# Substitutions in a minibinder against very-short-patch-repair endonuclease

The target is the very-short-patch-repair endonuclease from Brevundimonas.

Target sequence: MSPPEARLWVRLRARRLEGCKFRRQHPCGPFILDFYCAAARLAVEVDGESHNDPDQIAHDRRRTRWLAARGIRVVRIAAVDVRDELDGVLAFIVRVVRERTANRGGAPSTPRAGSPGRSPSPSPTGR

Starting binder: IKDLTAPEIVEFLIDAVKATKSKRYKALIARNFEMDMDLVHDQGTSAETIRANKREFYRRFRANQ

Modelled complex:
């Protein structure tokens, strides 16, 4: 887990953000989500700087579309913003969580893929 | 967002822009707005509607700097 991801996890773990349960490295179909909140159906992704590669851009759009078809919204956060503006990052995540839980009437259930065979390595893209 | 239309996304994200003075937070909002427009376009919203809502978002975004 990258240093920016670790900094964000410290603030998300143990229901620290709005009492919401976030899981890290959550398997979801062919993907592994950096952080996932089932109650809000929200994936939070910490991006490094790699936005000029057309193949990466196409893969990111396909990933977002695949998750959206399953009711999962993706929020992307730049690694520099986690480092330099963590409170702002958290405020934005809170806004998205509130919007999604207000519109969906509270506590939707989303099945989790659950078991990665072995911690920490074998199926980094989820299933 | 699958649950919000393009105009609703504009309202939601502009409300977030109005609630902060942080340039970095505003930039984070704009990045996520672009991703949301790509998504609703992929879900069937017309390119014309996307262009109109991008113009409206950035007009209000600049007005709230």
């Amino acid at each position: 887990m990258s240093p920016p991801e670790a900094r964000l996890w410290v603030r998300l773990r143990a229901r620290r953000l709005e009492g919401c349960k976030f899981r890290r490295q959550h398997p979801c179909g062919p993907f592994i989500l950096d952080f996932y909140c089932a109650a809000a159906r929200l994936a939070v992704e910490v991006d490094g700087e790699s936005h000029n590669d057309p193949d990466q851009i196409a893969h990111d759009r396909r990933r977002t579309r695949w998750l959206a078809a399953r009711g999962i919204r993706v929020v992307r956060i730049a690694a520099v913003d986690v480092r330099d503006e963590l409170d702002g990052v958290l405020a934005f995540i809170v806004r998205v969580v509130r919007e999604r839980t207000a519109n969906r009437g509270g506590a939707p259930s989303t099945p989790r893929a659950g078991s990665p065979g072995r911690s920490p390595s074998p199926s980094p893209t989820g299933r | 967002i699958k649950d919000l239309t393009a105009p609703e996304i504009v309202e939601f994200l502009i409300d977030a822009v109005k609630a902060t003075k942080s340039k970095r937070y505003k930039a984070l909002i704009a990045r996520n707005f672009e991703m949301d427009m790509d998504l609703v376009h992929d879900q069937g919203t017309s390119a014309e509607t996307i262009r109109a809502n991008k113009r409206e978002f950035y007009r209000r975004f600049r007005a709230n700097q």

All structures and outcomes here are computed predictions, untested by experiment.

## L13Y

In the binder's first helix, L13 rests against the target's F92. Introducing L13Y greatly raises predicted affinity, making this the best design so far. Tyrosine keeps the F92 contact and adds a hydrogen bond to target R73. Its ring may suit the aromatic F92 better than leucine does, though other contacts shift too.

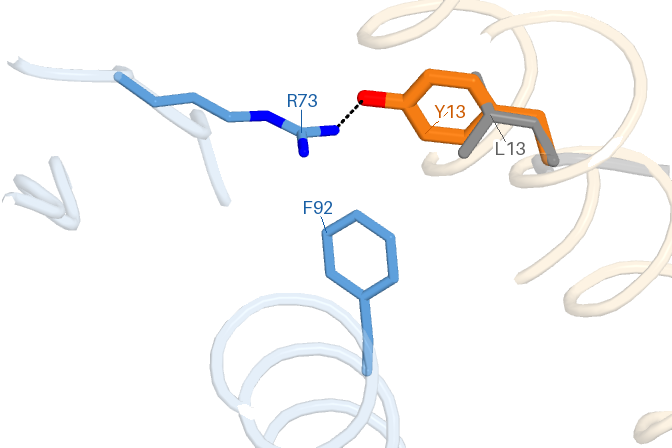
L13Y near target R73 and F92, with the old side chain gray, the new one orange and target residues blue. Each close-up shows one of several predicted models, with close polar atoms joined by dashes; a bond that most other predictions lack is treated as absent in the text.

## R31T

On the binder's second helix, R31 forms a salt bridge with target D47 and a hydrogen bond to H51. The R31T variant is predicted to associate less readily than the best design so far, so arginine stays. Threonine makes no lasting contact, probably because it lacks arginine's reach and charge.

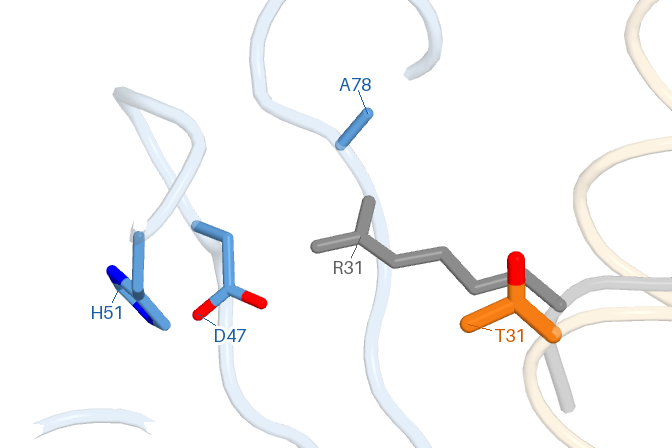
R31T with target D47, H51 and A78.

## I9L/A19S

Both positions lie in the binder's first helix: I9 has no stable target contact, and A19 grazes target R95. The way I see it, I9L/A19S is a predicted gain for binding, and both substitutions carry forward.

L9 only brushes target R73, and S19 still grazes R95. Elsewhere, binder A16 and M35 pick up contacts with target R95 and V75, respectively. The helices may settle better, but neither substitution can take the credit alone.

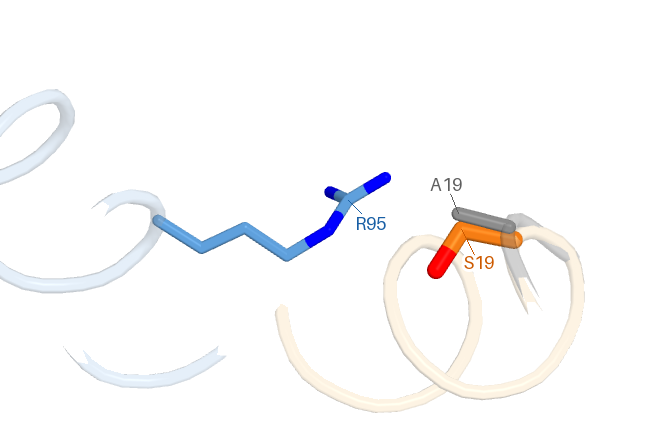
A19S beside target R95.

## K2Y

K2, in the binder's opening loop, has only a glancing contact with target R100. In the model, K2Y appears to impair binding severely, and it is dropped. Tyrosine lies against target A68, while binder I1 loses its hold on target A40 and R41. The new contact may come at the cost of displacing the loop.

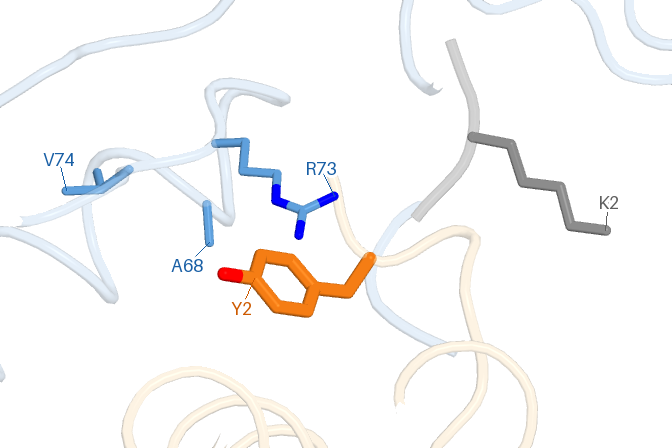
K2Y with target A68, R73 and V74, the old binder overlaid on the new pose.

## D15P

The binder's D15 sits in the first helix, just within reach of target R95. Introducing D15P sharply lowers predicted affinity, so aspartate stays. Proline skims R95 just as lightly, so the local contacts explain little. The likely problem is the backbone: proline cannot donate the hydrogen bond that a regular helix needs.

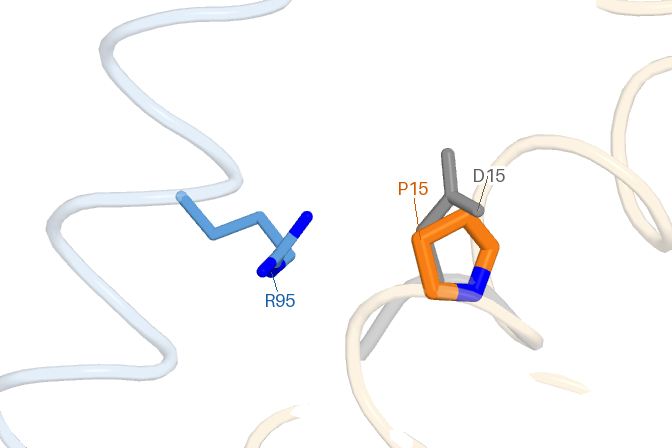
D15P beside target R95.

## F12L

From the binder's first helix, F12 presses against target R95, V96 and E99. The F12L variant is predicted to associate far less readily and is set aside. No reliable bound arrangement emerges, so its contacts are unknown. Leucine may be too small to cover the surface that the ring spans.

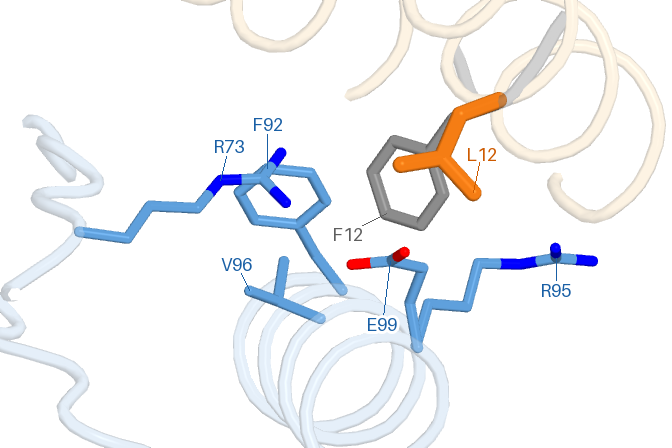
F12L overlaid on the earlier design's pose, with target R73, F92, R95, V96 and E99.

## L4A

L4, in the binder's opening loop, leans on target E99. I read L4A as a large predicted loss for binding, and leucine stays. The variant cannot be placed on the target with confidence. Alanine is plausibly too short to reach E99 and steady the loop.

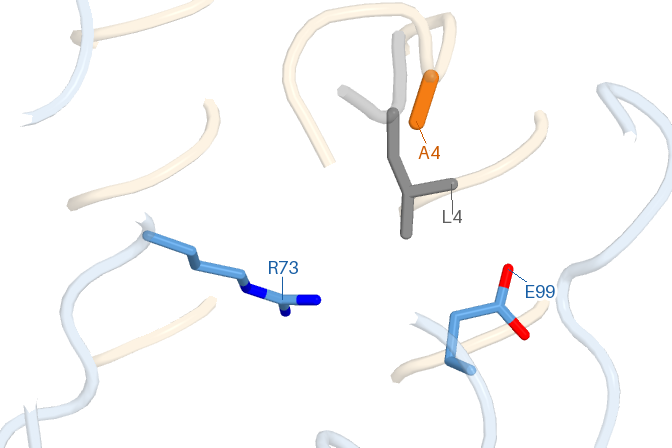
L4A with target R73 and E99.

## N32D

N32, in the binder's second helix, touches target V75 and F92 and hydrogen-bonds to the backbone of R76. N32D appears to impair modelled binding greatly and is not kept. Again, the bound arrangement is uncertain. Aspartate has nearly the same shape, but it lacks asparagine's hydrogen-bond donor and would put a charge beside nonpolar residues. Either could be costly.

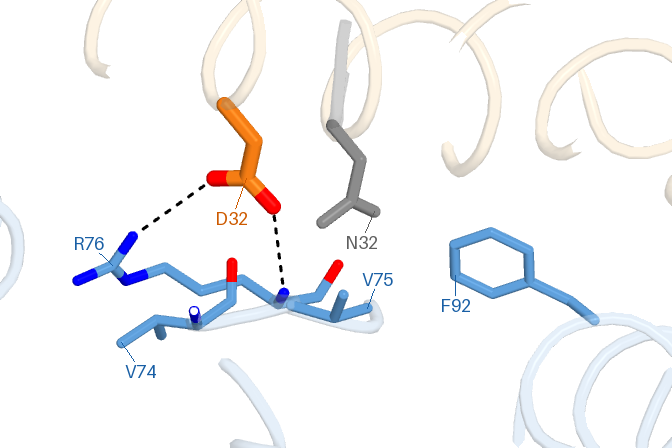
N32D among target V74, V75, R76 and F92.

## Y25I

Y25, early in the binder's second helix, lies against target G88 and F92. Introducing Y25I raises predicted affinity, and it joins the best design so far.

Isoleucine contacts target E85, G88 and V89. Nearby, binder S22 gains a hydrogen bond to E85, and binder R24 gains one to the backbone of target V80, although some other contacts are lost. A smaller side chain may let this end of the helix sit more snugly.

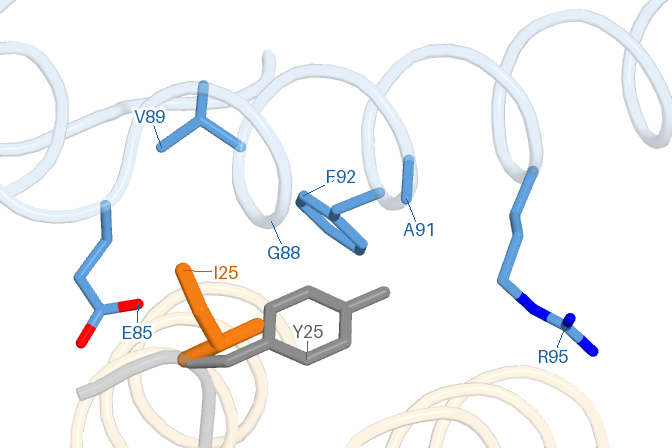
Y25I with target E85, G88, V89, A91, F92 and R95.

## Y13H/S19A

In the binder's first helix, Y13 touches target F92 and hydrogen-bonds to R73, while S19 now rests on target R95. The Y13H/S19A variant is predicted to associate about as readily as the best design so far, and neither substitution is kept.

Histidine retains F92 but loses the hydrogen bond, and alanine only grazes R95. Neither hydroxyl seems essential, though paired substitutions can mask each other's effects.

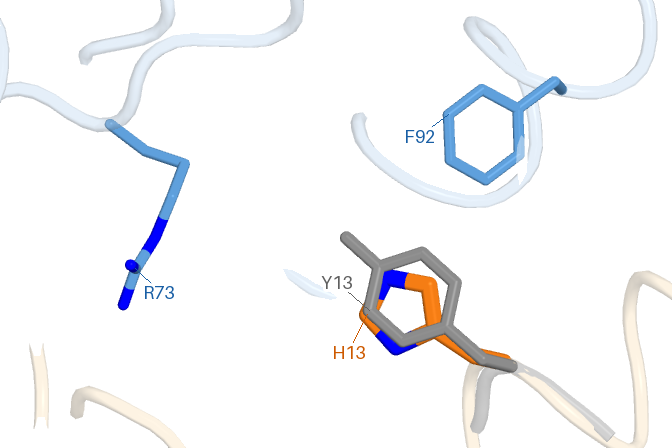
Y13H with target R73 and F92.

## D3E

In the binder's opening loop, D3 forms a salt bridge with target R100. As I see it, D3E is a non-event for predicted binding, so D3 remains. Glutamate makes the same bridge, suggesting that the loop can accommodate the extra length.

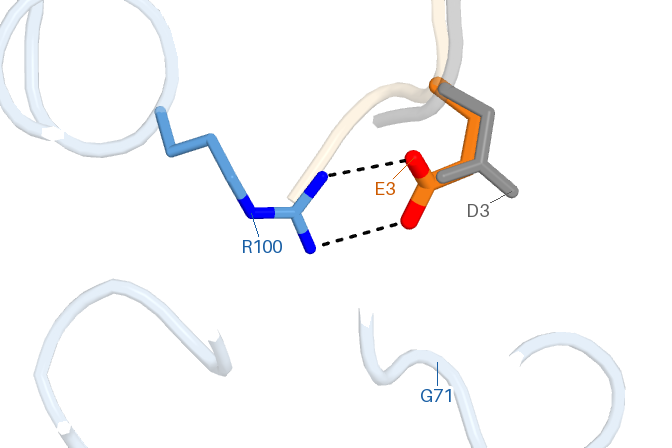
D3E with target G71 and R100.

## I25T

The binder's I25 meets target E85, G88 and V89 from the second helix. I25T appears to have little effect on computed binding, and isoleucine stays. Threonine keeps G88, loses V89 and hydrogen-bonds to E85. Both side chains are compact and branch near the backbone, so shape may matter more here than hydrophobicity.

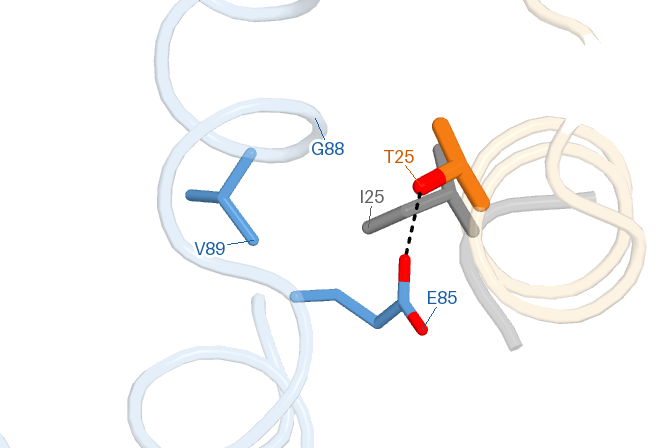
I25T with target E85, G88 and V89.

## Y13F

Binder Y13 offers its ring to target F92 and a hydrogen bond to R73. Introducing Y13F keeps predicted affinity about level, and tyrosine is retained. Phenylalanine still meets F92 but cannot make that hydrogen bond. Because only the hydroxyl is removed, this suggests that the ring supplies most of the benefit of L13Y.

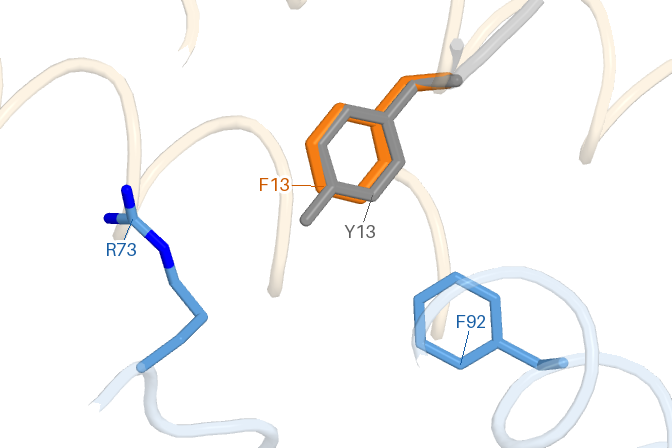
Y13F with target R73 and F92.

## I29M

I29, in the binder's second helix, also touches target F92. The I29M variant is expected to associate about as readily as the best design so far and is not adopted. Methionine preserves the contact, so this spot seems to accept more than one hydrophobic shape.

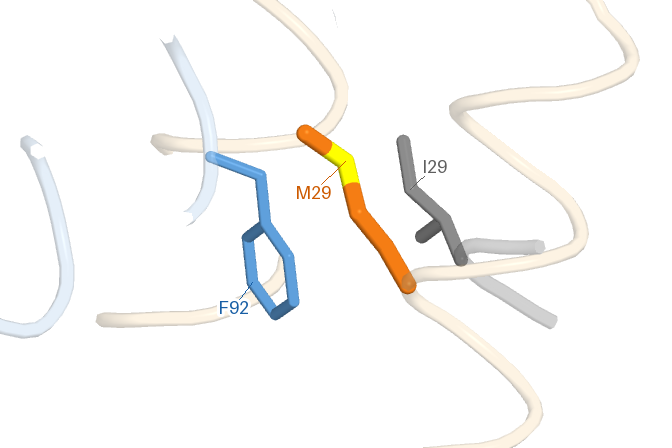
I29M beside target F92.

## I1Q/N32W

At the binder's tip, I1 contacts target A40, R41 and R100. Its second-helix N32 sits against target V75 and F92 and bonds to the R76 backbone. To my eye, I1Q/N32W is a heavy loss for predicted binding, and the pair is discarded.

Glutamine finds no stable partner. Tryptophan keeps asparagine's contacts, including a backbone hydrogen bond, but the binder shifts on the target. Lost packing at the tip, added bulk at position 32, or both could be responsible.

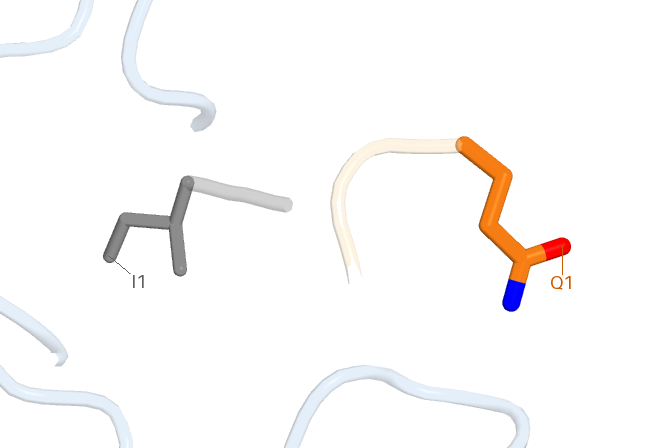
I1Q, with the old binder overlaid on the new pose and no target residue near enough to draw.

## L28E/N32V

Along the binder's second helix, L28 rests on target I77, a turn away from N32 and its bond to the target's R76 backbone. L28E/N32V appears to impair predicted binding severely, and neither substitution carries forward.

Glutamate keeps I77 and bonds to the backbone of target A78, but sits near the like-charged D81. Valine touches target V75 and F92 without bonding to R76. Charge repulsion and the missing bond are both plausible causes that this pair cannot separate.

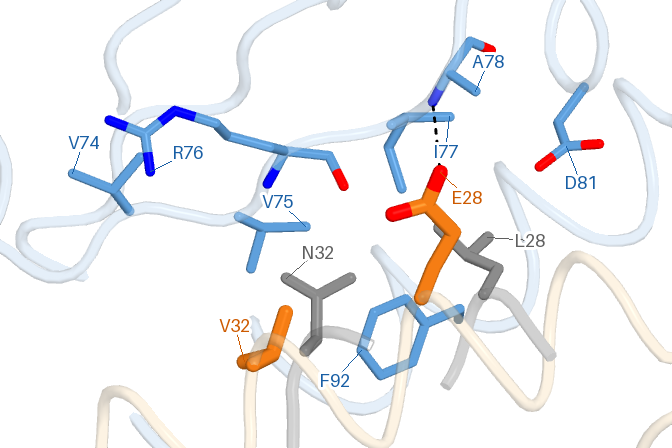
L28E/N32V with target V74, V75, R76, I77, A78, D81 and F92.

## L9F

L9, in the binder's first helix, only brushes target R73. Introducing L9F leaves predicted affinity essentially unchanged, so leucine stays. The ring makes the same faint contact, probably too peripheral for its extra size to count.

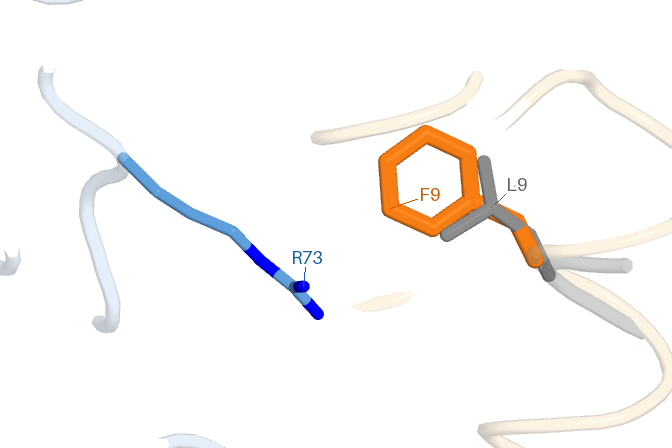
L9F beside target R73.

## L4K

Back in the opening loop, binder L4 lies against target E99. The L4K variant is predicted to associate about as readily as the best design so far, which stays in place. Lysine preserves the packing and adds a salt bridge to E99, while binder D3 loses its bridge to target R100. Set beside L4A, this suggests that the position needs a side chain with enough reach.

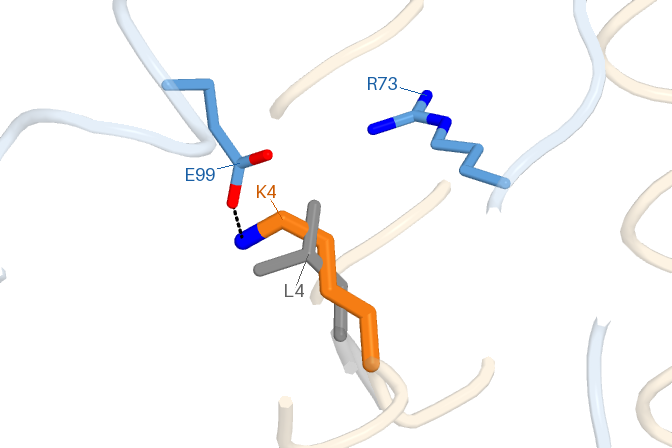
L4K with target R73 and E99.

## D38E

D38, in the binder's second helix, scarcely reaches target R61. I take D38E to be neutral for predicted binding, and it is left out. The longer glutamate forms a salt bridge with R61, but the bridge from binder D3 to target R100 disappears. The changes may offset each other, or both bridges may be worth little.

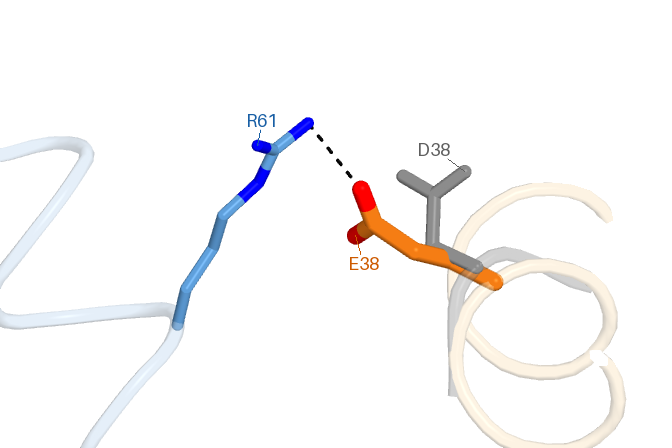
D38E beside target R61.

## The design with I9L/L13Y/A19S/Y25I

The best design overall carries I9L/L13Y/A19S/Y25I. It is predicted to bind far better than the start, with a confidently modelled interface.

Final binder: IKDLTAPELVEFYIDAVKSTKSKRIKALIARNFEMDMDLVHDQGTSAETIRANKREFYRRFRANQ

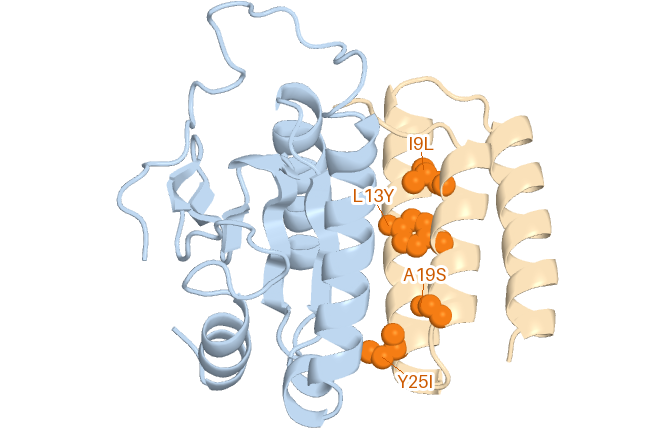
The final complex, with the target pale blue, the binder pale orange and side chains that differ from the start as orange spheres.

## What this target wants

On the binder's first helix, the predictions favor aromatic rings: phenylalanine at 12 against target R95, V96 and E99, and tyrosine or phenylalanine at 13 against target F92.

On the second helix, they favor a compact isoleucine or threonine at 25 over target G88, a hydrophobic residue at 29, and arginine at 31 within reach of target aspartates. Asparagine at 32, bonded to the target's R76 backbone, looks especially important, since every variant replacing it fares far worse. In the opening loop, position 4 prefers a side chain long enough to lie against target E99.

The predictions argue against proline at 15, tyrosine at 2 and the smaller replacements tried at 4, 12 and 31. With less certainty, they also discourage giving up I1 or placing an acid at 28 near target D81. An added salt bridge or hydrogen bond does not by itself ensure better predicted binding.